# Minibinder interface with ribosomal protein bL21

The target is the bacterial large ribosomal subunit protein bL21.

Target sequence: MYAVIETGGKQHKVEKGMILSVDLLKEEVGKKITFDNVLLYVDGENVEVGQPYLSNVKVTAEIKDTVKSEKITILRFRRRKHSMRKSGHRAKHSQVEIKNIKLESK

Starting binder sequence: SEEEAEMRRIVGAMARALAELARRSPRRYRRTRRLKIRIIRLLAETTGFEGSPRAIYREALRDYLREVRERLAAQ

The predicted pose of the binder on its target:
Amino acid sequence: MYAVIETGGKQHKVEKGMILSVDLLKEEVGKKITFDNVLLYVDGENVEVGQPYLSNVKVTAEIKDTVKSEKITILRFRRRKHSMRKSGHRAKHSQVEIKNIKLESK
Amino acid sequence: SEEEAEMRRIVGAMARALAELARRSPRRYRRTRRLKIRIIRLLAETTGFEGSPRAIYREALRDYLREVRERLAAQ
């Protein structure tokens, strides 16, 4: 059983207990959140498809960590060497653990 | 394989939903169709499915439309 959610303009396949990186969320580590933009729900042979979103599926998660990305430095190779250490300019992500995926009756 | 069977179920459900949506709401159809392509690519990558998701979609839509015609002819 899993769902596909949309957050930060990106789509993620999620399962209960899964830990994944998403674009930075405003909530602090330890806070619980709900992803409302659910695109797909799959439970065995039961498939629910959003048009584009499902209103009857809720995905809850907990913020586990904030992670910095290191991928940006290659685009600025004409700079001096130490300029590659751009603290605070790196893309940031939240690590979240999926706590529950609930299909609600309508 | 199990991955292929699951992909066919999902793509089939998407094809059915998009066929219904195209009749009722062309604006939501275009947005939903675009998101569907992204979802299929995501699922293919995460499951290691190596087939052609677009070929599965065409087959599923063809099968769905055949089923609808058969159901209407039986009524």
């Amino acid at each position: 059983m899993y769902a596909v959610i949309e957050t930060g303009g990106k789509q993620h396949k999620v399962e209960k207990g899964m830990i994944l990186s998403v674009d930075l969320l405003k909530e602090e580590v330890g806070k619980k959140i709900t992803f409302d933009n659910v695109l797909l729900y799959v439970d065995g042979e039961n498939v629910e498809v959003g048009q584009p979103y499902l209103s009857n599926v809720k995905v809850t998660a907990e913020i586990k960590d904030t992670v910095k990305s290191e991928k940006i430095t290659i685009l600025r190779f004409r700079r001096r060497k130490h300029s590659m250490r751009k603290s605070g300019h790196r893309a940031k992500h939240s690590q979240v653990e999926i706590k529950n995926i609930k299909l609600e009756s309508k | 394989s199990e991955e292929e069977a699951e992909m066919r179920r999902i793509v089939g459900a998407m094809a059915r939903a998009l066929a219904e949506l195209a009749r009722r709401s062309p604006r939501r159809y275009r947005r939903t169709r675009r998101l569907k392509i992204r979802i299929i690519r995501l699922l293919a990558e995460t499951t290691g499915f190596e087939g052609s998701p677009r070929a599965i979609y065409r087959e599923a839509l063809r099968d769905y439309l055949r089923e609808v015609r058969e159901r209407l002819a039986a009524q």

All structures and binding effects described here are computed predictions, not measurements.

## The Gln51–Pro52 loop and Tyr2 of the target

The first candidate carries Ala17Thr/Ile56Leu. Binder Ala17, in helix 1, hydrogen-bonds through its backbone to target Gln51, while Ile56, in helix 3, has no lasting contact with the target. Predicted affinity increases, and this candidate becomes the working design. Thr17 rests against target Val49 and Gln51, and Leu56 stays out of the interface. The larger threonine probably fills space that alanine leaves empty, although neither replacement is tested alone.

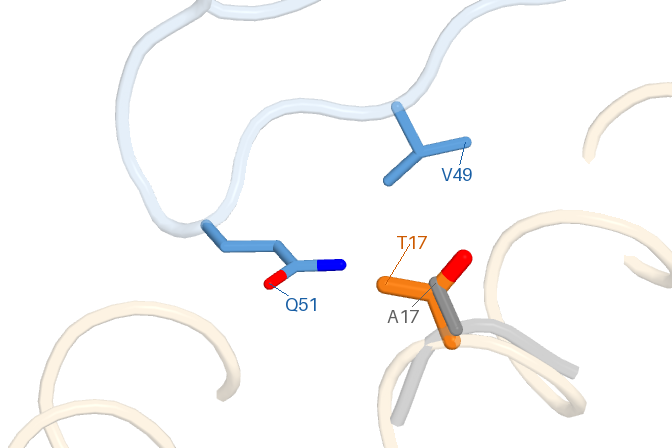
Ala17Thr beside target Val49 and Gln51, with the old side chain in gray, the new one in orange and target residues in blue. The close-ups each come from a single predicted structure, whose polar contacts are dashed; the discussion ignores those that don't recur across predictions.

Arg31Leu replaces a helix 2 arginine that lies against target Pro52. The predicted effect is negative, so Arg31 stays. Leucine still reaches Pro52, but binder Leu35 loses its hold on that proline, while Thr46 gains a hydrogen bond to target Lys13. This position may suit a long, flexible, positively charged side chain better than a purely hydrophobic one.

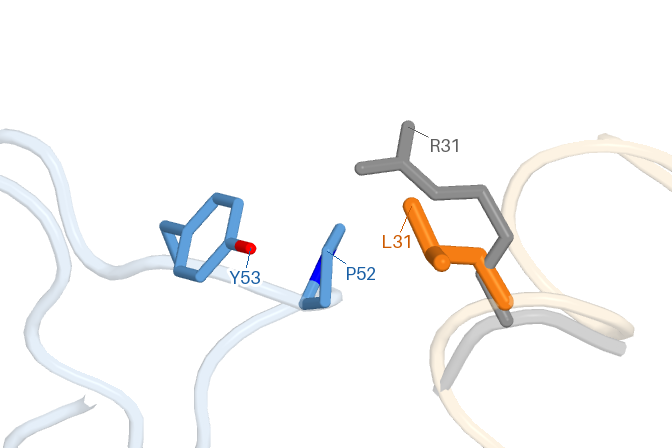
Arg31Leu with target Pro52 and Tyr53.

Glu6Val/Thr32Val changes binder Glu6, which hydrogen-bonds to target Tyr2 from helix 1, and Thr32, which sits on target Gln51 and Pro52 from helix 2. The pair is predicted to be harmful and is dropped. Val6 only grazes target Tyr2 and Val42, and Val32 holds no steady contact. Binder Ala13, Leu21 and Arg38 also lose packing. A general loosening of the fit is a plausible cause, and either valine could be responsible.

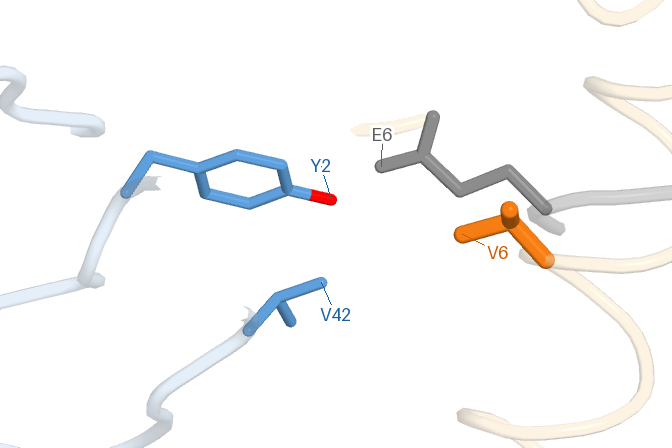
Glu6Val with target Tyr2 and Val42.

Leu21Phe/Arg28Lys alters two binder residues that meet target Gln51: Leu21 leans on it from helix 1, and Arg28 hydrogen-bonds to its backbone from helix 2. Predicted affinity decreases, and neither replacement is kept. Phe21 still touches Gln51, but Lys28 lacks the hydrogen bond, and binder Thr32 and Leu35 come away from target Pro52. The bulky ring, the missing bond or both may unsettle the grip on this loop.

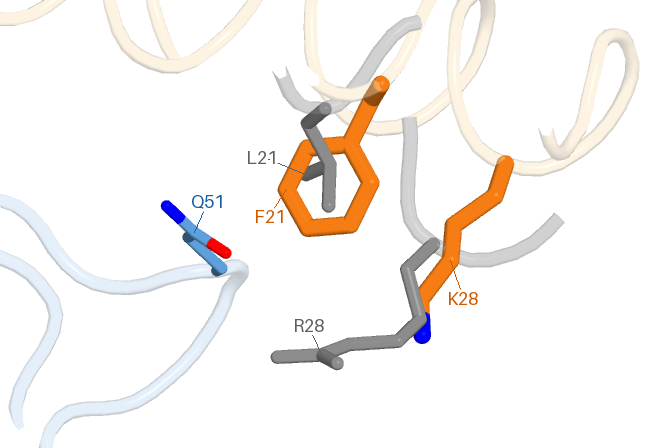
Leu21Phe/Arg28Lys around target Gln51.

## The target strands around Lys13 and Val47

In Thr46Phe, the outgoing threonine sits in helix 2 against target Lys13. The replacement is predicted to be harmful, and the working design keeps Thr46. Phe46 also contacts Lys13, but binder Leu42 no longer does, which suggests that the ring crowds its neighbour one helical turn away.

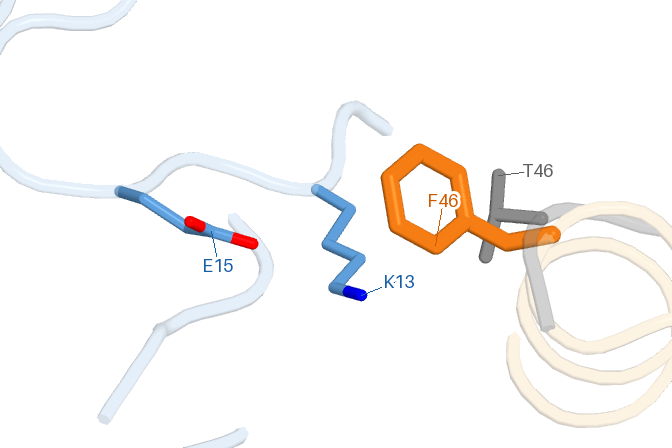
Thr46Phe with target Lys13 and Glu15.

Arg9Pro/Ala13Asn falls in helix 1, where Arg9 lies along target Glu45 and Ala13 touches target Val47. Predicted affinity decreases sharply, and the pair is discarded. Asn13 reaches target Val47 and Val49, but Pro9 has no stable partner. Binder Glu6 loses its hydrogen bond to target Tyr2, and Ile10 leaves Val47. Proline cannot donate the backbone hydrogen bond that a helix needs, making it the likelier culprit, though a polar asparagine against valines may add to the cost.

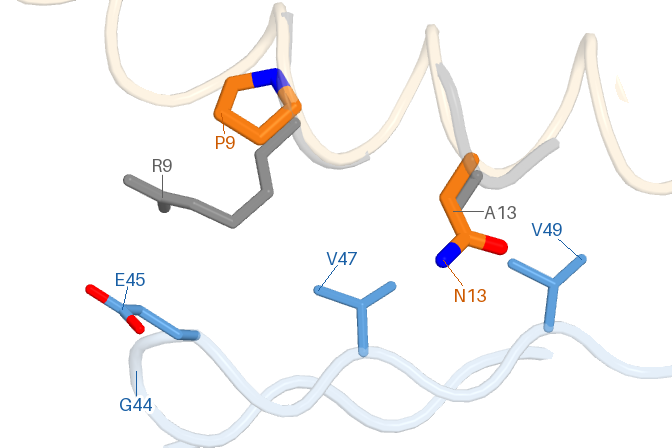
Arg9Pro/Ala13Asn with target Gly44, Glu45, Val47 and Val49.

Arg28Ser/Leu42His involves two distant parts of helix 2. Arg28 bonds to the backbone of target Gln51, and Leu42 lies across target Gln11, His12 and Lys13. The predicted effect is negative, so both original residues remain. Ser28 hardly reaches Gln51, and His42 only brushes Gln11 and Lys13. Binder Leu43 also parts from target Tyr2. A new salt bridge between binder Arg38 and target Glu6 apparently cannot offset the lost reach and hydrophobic packing.

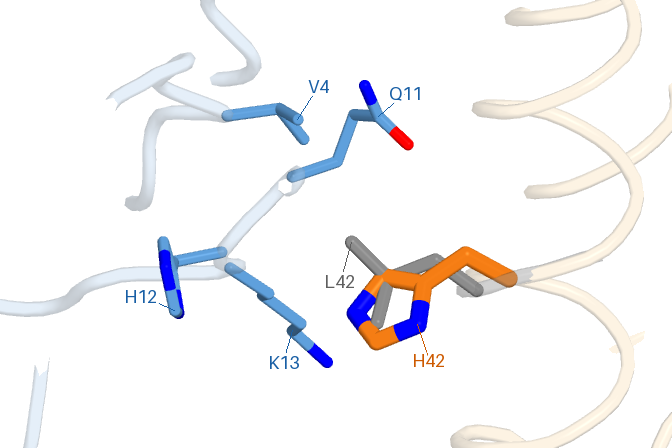
Leu42His with target Val4, Gln11, His12 and Lys13.

## Helix 1 at target Val49 and Gln51

Thr17Asn exchanges the binder threonine that rests on target Val49 and Gln51. Predicted affinity decreases, and Thr17 is retained. Asn17 keeps that packing and adds hydrogen bonds to Gln51 and the Val49 backbone, while binder Arg24 also bonds to Gln51. The contacts do not explain the result. One possibility is that the new bonds fail to repay the cost of stripping water from the amide.

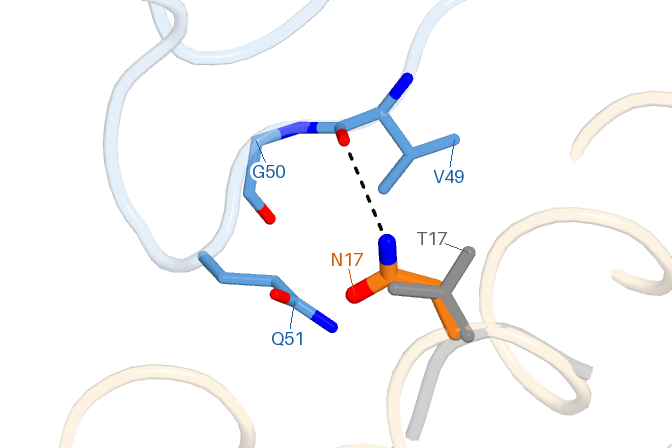
Thr17Asn with target Val49, Gly50 and Gln51.

Thr17Ile/Leu43Val changes the same threonine together with Leu43, which touches target Tyr2 and Lys13 from helix 2. This candidate is predicted to be harmful and is set aside. Ile17 still meets Val49 and Gln51, but Val43 falls out of contact and the binder shifts on the target. Binder Met14 leaves target Leu40 and Val49, and Leu21 leaves Gln51, while new contacts form elsewhere. Valine may be too short to anchor helix 2, although Ile17 could also drive the shift.

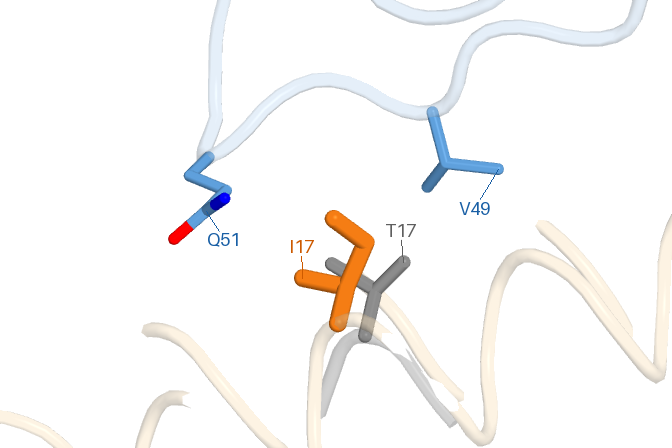
Thr17Ile with target Val49 and Gln51.

## The hydrophobic patch around target Leu39 and Leu40, and the binder's outer helix

Ile39Ala trims a helix 2 side chain that presses on target Val4 and Leu39. Predicted affinity increases, and Ala39 enters the working design. The backbones of binder Ala39 and Leu35 now hydrogen-bond to target Gln11, and Lys36 settles against target Leu39 and Gly50, although binder Met14 and Arg38 lose some packing. The smaller residue probably lets helix 2 sit closer to the target strands. A hydrophobic side chain can touch the target and still get in the way.

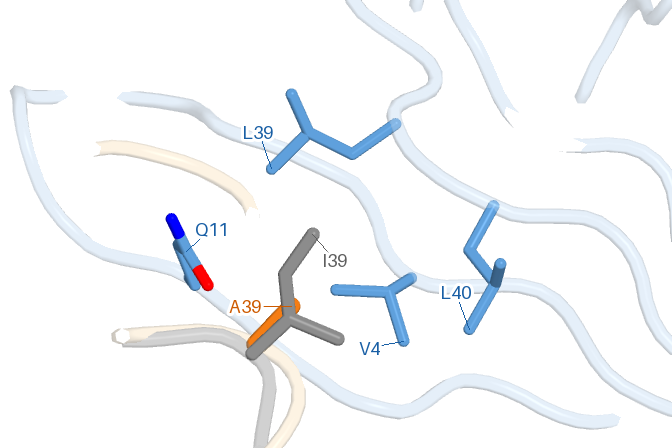
Ile39Ala with target Val4, Gln11, Leu39 and Leu40.

Glu6Arg/Ile10Leu returns to helix 1. Glu6 touches and hydrogen-bonds to target Tyr2, and Ile10 nestles among target Leu40, Val42 and Val47. The predicted effect is negative, and neither replacement goes forward. Arg6 finds no steady partner, and Leu10 retains only Leu40. Leucine matches isoleucine in size but branches farther from the backbone, so it may fit this patch less well. The charge reversal at position 6 could contribute too.

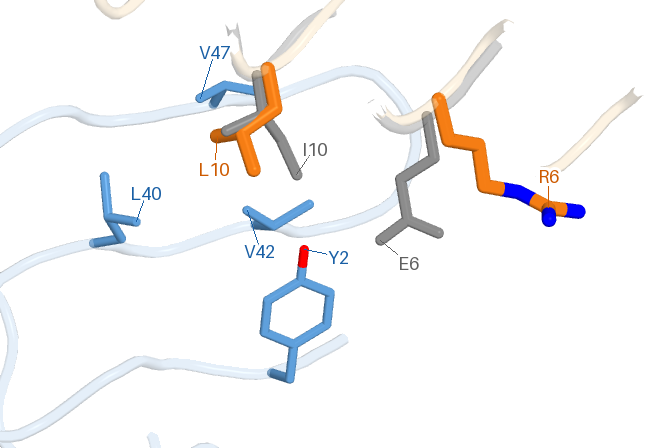
Glu6Arg/Ile10Leu with target Tyr2, Leu40, Val42 and Val47.

Glu70Arg reverses a charge in helix 3, where the glutamate makes no sustained contact with the target. Predicted affinity is essentially unchanged, and the working design keeps Glu70. The arginine makes no such contact either, so the site is probably too remote for its charge to matter much.

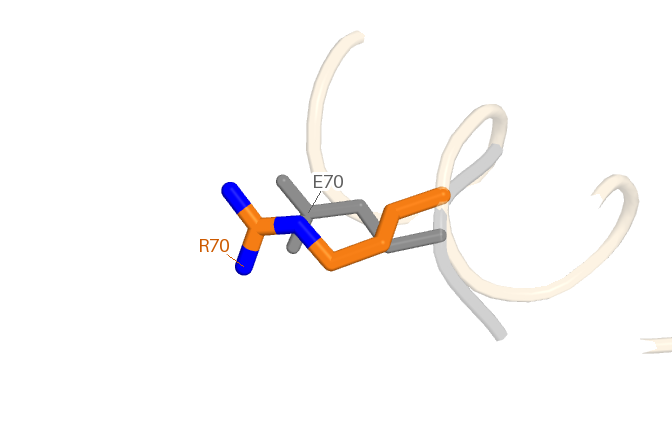
Glu70Arg, with no target residue near enough to be drawn.

Lys36Met/Ala73Leu pairs a helix 2 position with one in helix 3. Lys36 lies against target Leu39, Val49 and Gly50 and hydrogen-bonds to the backbones of Leu39, Gly50 and Pro52, whereas Ala73 is off the interface. The pair is predicted to be helpful, and both replacements are adopted. Met36 preserves the packing without the hydrogen bonds, and Leu73 remains clear of the target. Methionine plausibly fills the same space without the cost of burying a charge, but a contribution from Leu73 cannot be excluded.

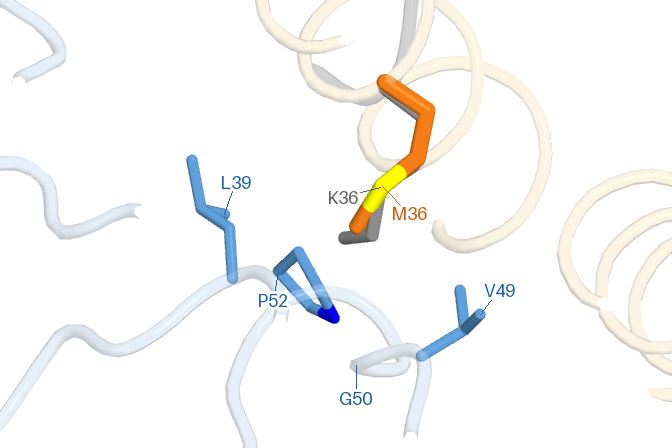
Lys36Met with target Leu39, Val49, Gly50 and Pro52.

## Helix 2 between target Gln11 and Tyr53

Leu35His replaces a binder leucine that contacts target Leu39 and Pro52 and bonds through its backbone to target Gln11. The replacement is predicted to be harmless, but it offers no gain and is not kept. His35 maintains those contacts and adds a hydrogen bond to target Glu6. Binder Met14 regains target Leu40 and Val49, while Arg31 loses its bond to target Tyr53 and Met36 leaves target Gly50. The gains and losses may roughly cancel.

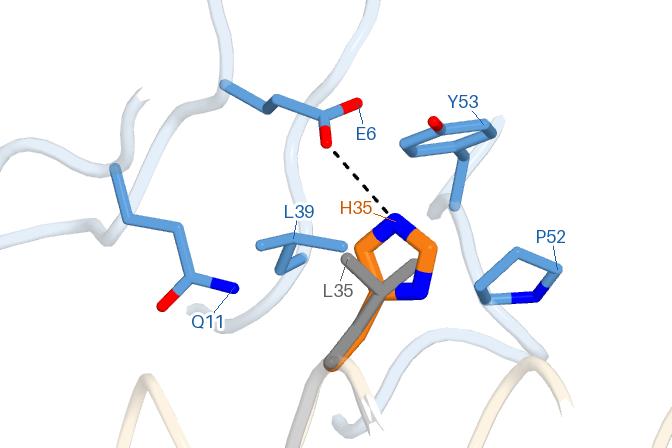
Leu35His with target Glu6, Gln11, Leu39, Pro52 and Tyr53.

Glu6Asp/Arg31Lys shortens two binder side chains while preserving their charges. Glu6 hydrogen-bonds to target Tyr2, and Arg31 to target Tyr53. The predicted effect is neutral, leaving the working design as it is. Asp6 no longer holds on to the target, and Lys31 rests on target Pro52, while binder Leu35 picks up Tyr53. Neither tyrosine hydrogen bond appears essential. The earlier decreases with Val6 and Arg6 are therefore unlikely to stem from the lost Tyr2 bond alone.

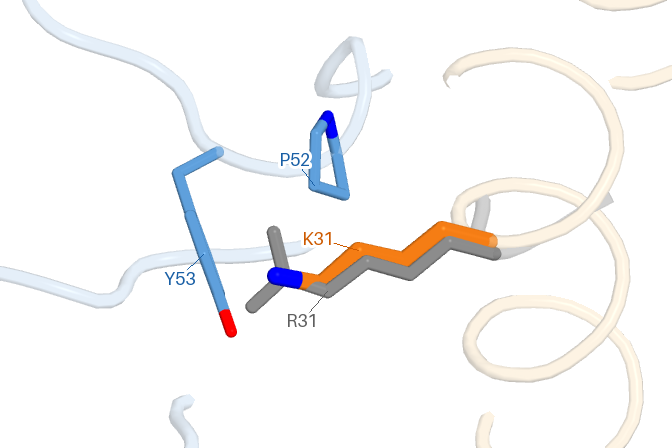
Arg31Lys with target Pro52 and Tyr53.

Leu35Val/Ala39Thr changes the binder residues whose backbones bond to target Gln11, with Leu35 also covering target Leu39 and Pro52. Predicted affinity stays about level, and the pair is not adopted. Val35 keeps the leucine's contacts, and Thr39 adds packing against target Val4 and a further hydrogen bond to Gln11. Among other adjustments, binder Leu43 gives up Val4, so the new packing may be just a trade. Position 39 seems to have room for threonine, at least beside Val35.

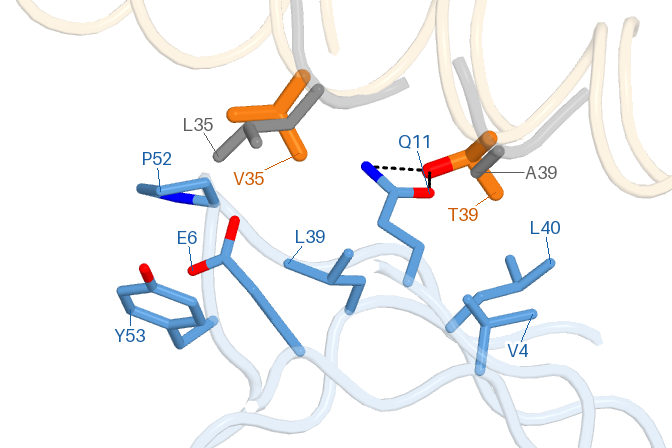
Leu35Val/Ala39Thr with target Val4, Gln11, Leu39, Pro52 and nearby residues.

## The target surface around Tyr2 and the binder loop after helix 2

Ile10Tyr/Thr46Gln enlarges binder Ile10, seated among target Leu40, Val42 and Val47, and Thr46, which now only skims target Lys13. The predicted effect is strongly negative, and the candidate is dropped. Tyr10 hydrogen-bonds to target Tyr2 and touches it and Val42, but abandons Leu40 and Val47. Gln46 lies against Lys13 while binder Leu42 loses that contact, just as with Phe46. Tyrosine is probably too bulky for the isoleucine's site, and crowding at Lys13 may compound the problem.

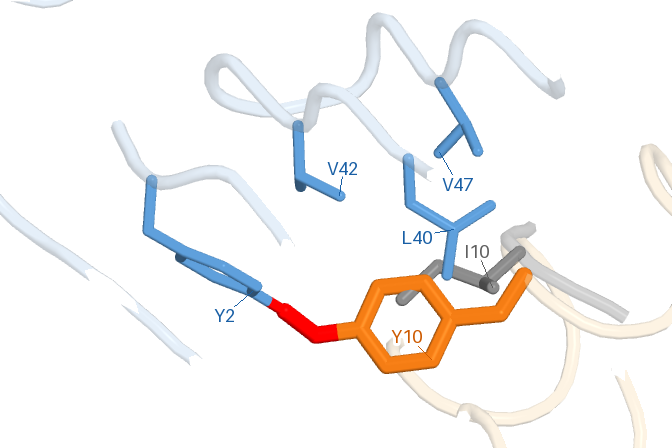
Ile10Tyr with target Tyr2, Leu40, Val42 and Val47.

Phe49Ile lies in the binder loop after helix 2, where the phenylalanine has no persistent contact with the target. Predicted affinity increases, and Ile49 joins the working design. Isoleucine does not engage the target either, but binder Met14 once more rests on target Leu40 and Val49. The effect is presumably indirect, perhaps through a change in how the binder's helices sit together.

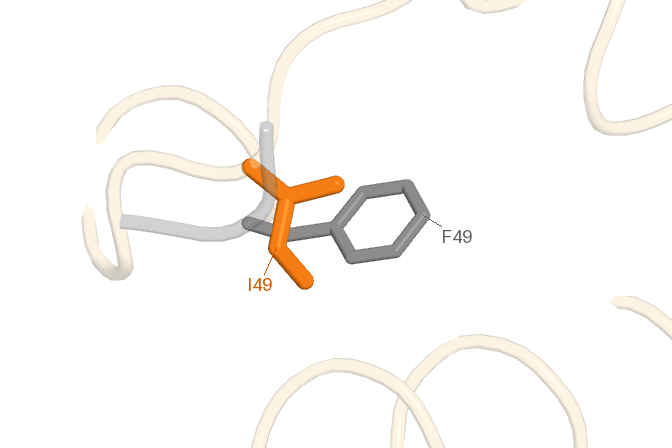
Phe49Ile, with no target residue close enough to be shown.

## The interface as a whole

The best design overall carries Ala17Thr/Lys36Met/Ile39Ala/Phe49Ile/Ile56Leu/Ala73Leu. Its predicted affinity is far higher than that of the starting binder, and its interface is modelled with confidence.

Final binder sequence: SEEEAEMRRIVGAMARTLAELARRSPRRYRRTRRLMIRAIRLLAETTGIEGSPRALYREALRDYLREVRERLLAQ

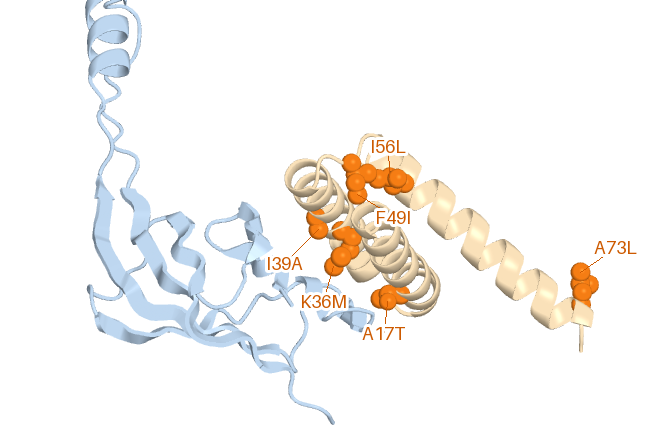
The whole final complex, with the target in pale blue, the binder in pale orange and the side chains that differ from the start as orange spheres.

The predictions favor a closely fitted, largely hydrophobic face built from helices 1 and 2. In helix 1, that means isoleucine at position 10 for target Leu40, Val42 and Val47, supported by Ala13 and Met14, and a compact threonine at 17 for target Val49 and Gln51. Binder Leu21, Arg24, Arg28 and Thr32 surround Gln51, with the long arginines supplying hydrogen bonds.

In helix 2, the predictions favor a small residue at 39 near target Gln11, a flexible, uncharged methionine at 36 for target Leu39, Val49 and Gly50, and leucines at 42 and 43 for the strands bearing target Tyr2 and Lys13. Position 31 appears to suit arginine or lysine, and position 35 accepts leucine, histidine or, alongside Thr39, valine. Away from the interface, isoleucine is preferred to phenylalanine at binder position 49.

They argue against isoleucine at 39, leucine at 31, asparagine at 17 and bulk at 46. With less certainty, because these replacements come paired with others, they also disfavor proline within helix 1, a reshaped or aromatic side chain at 10, histidine at 42, and shorter residues at 28 or 43. On this target, fit appears to matter more for predicted affinity than extra hydrogen bonds do.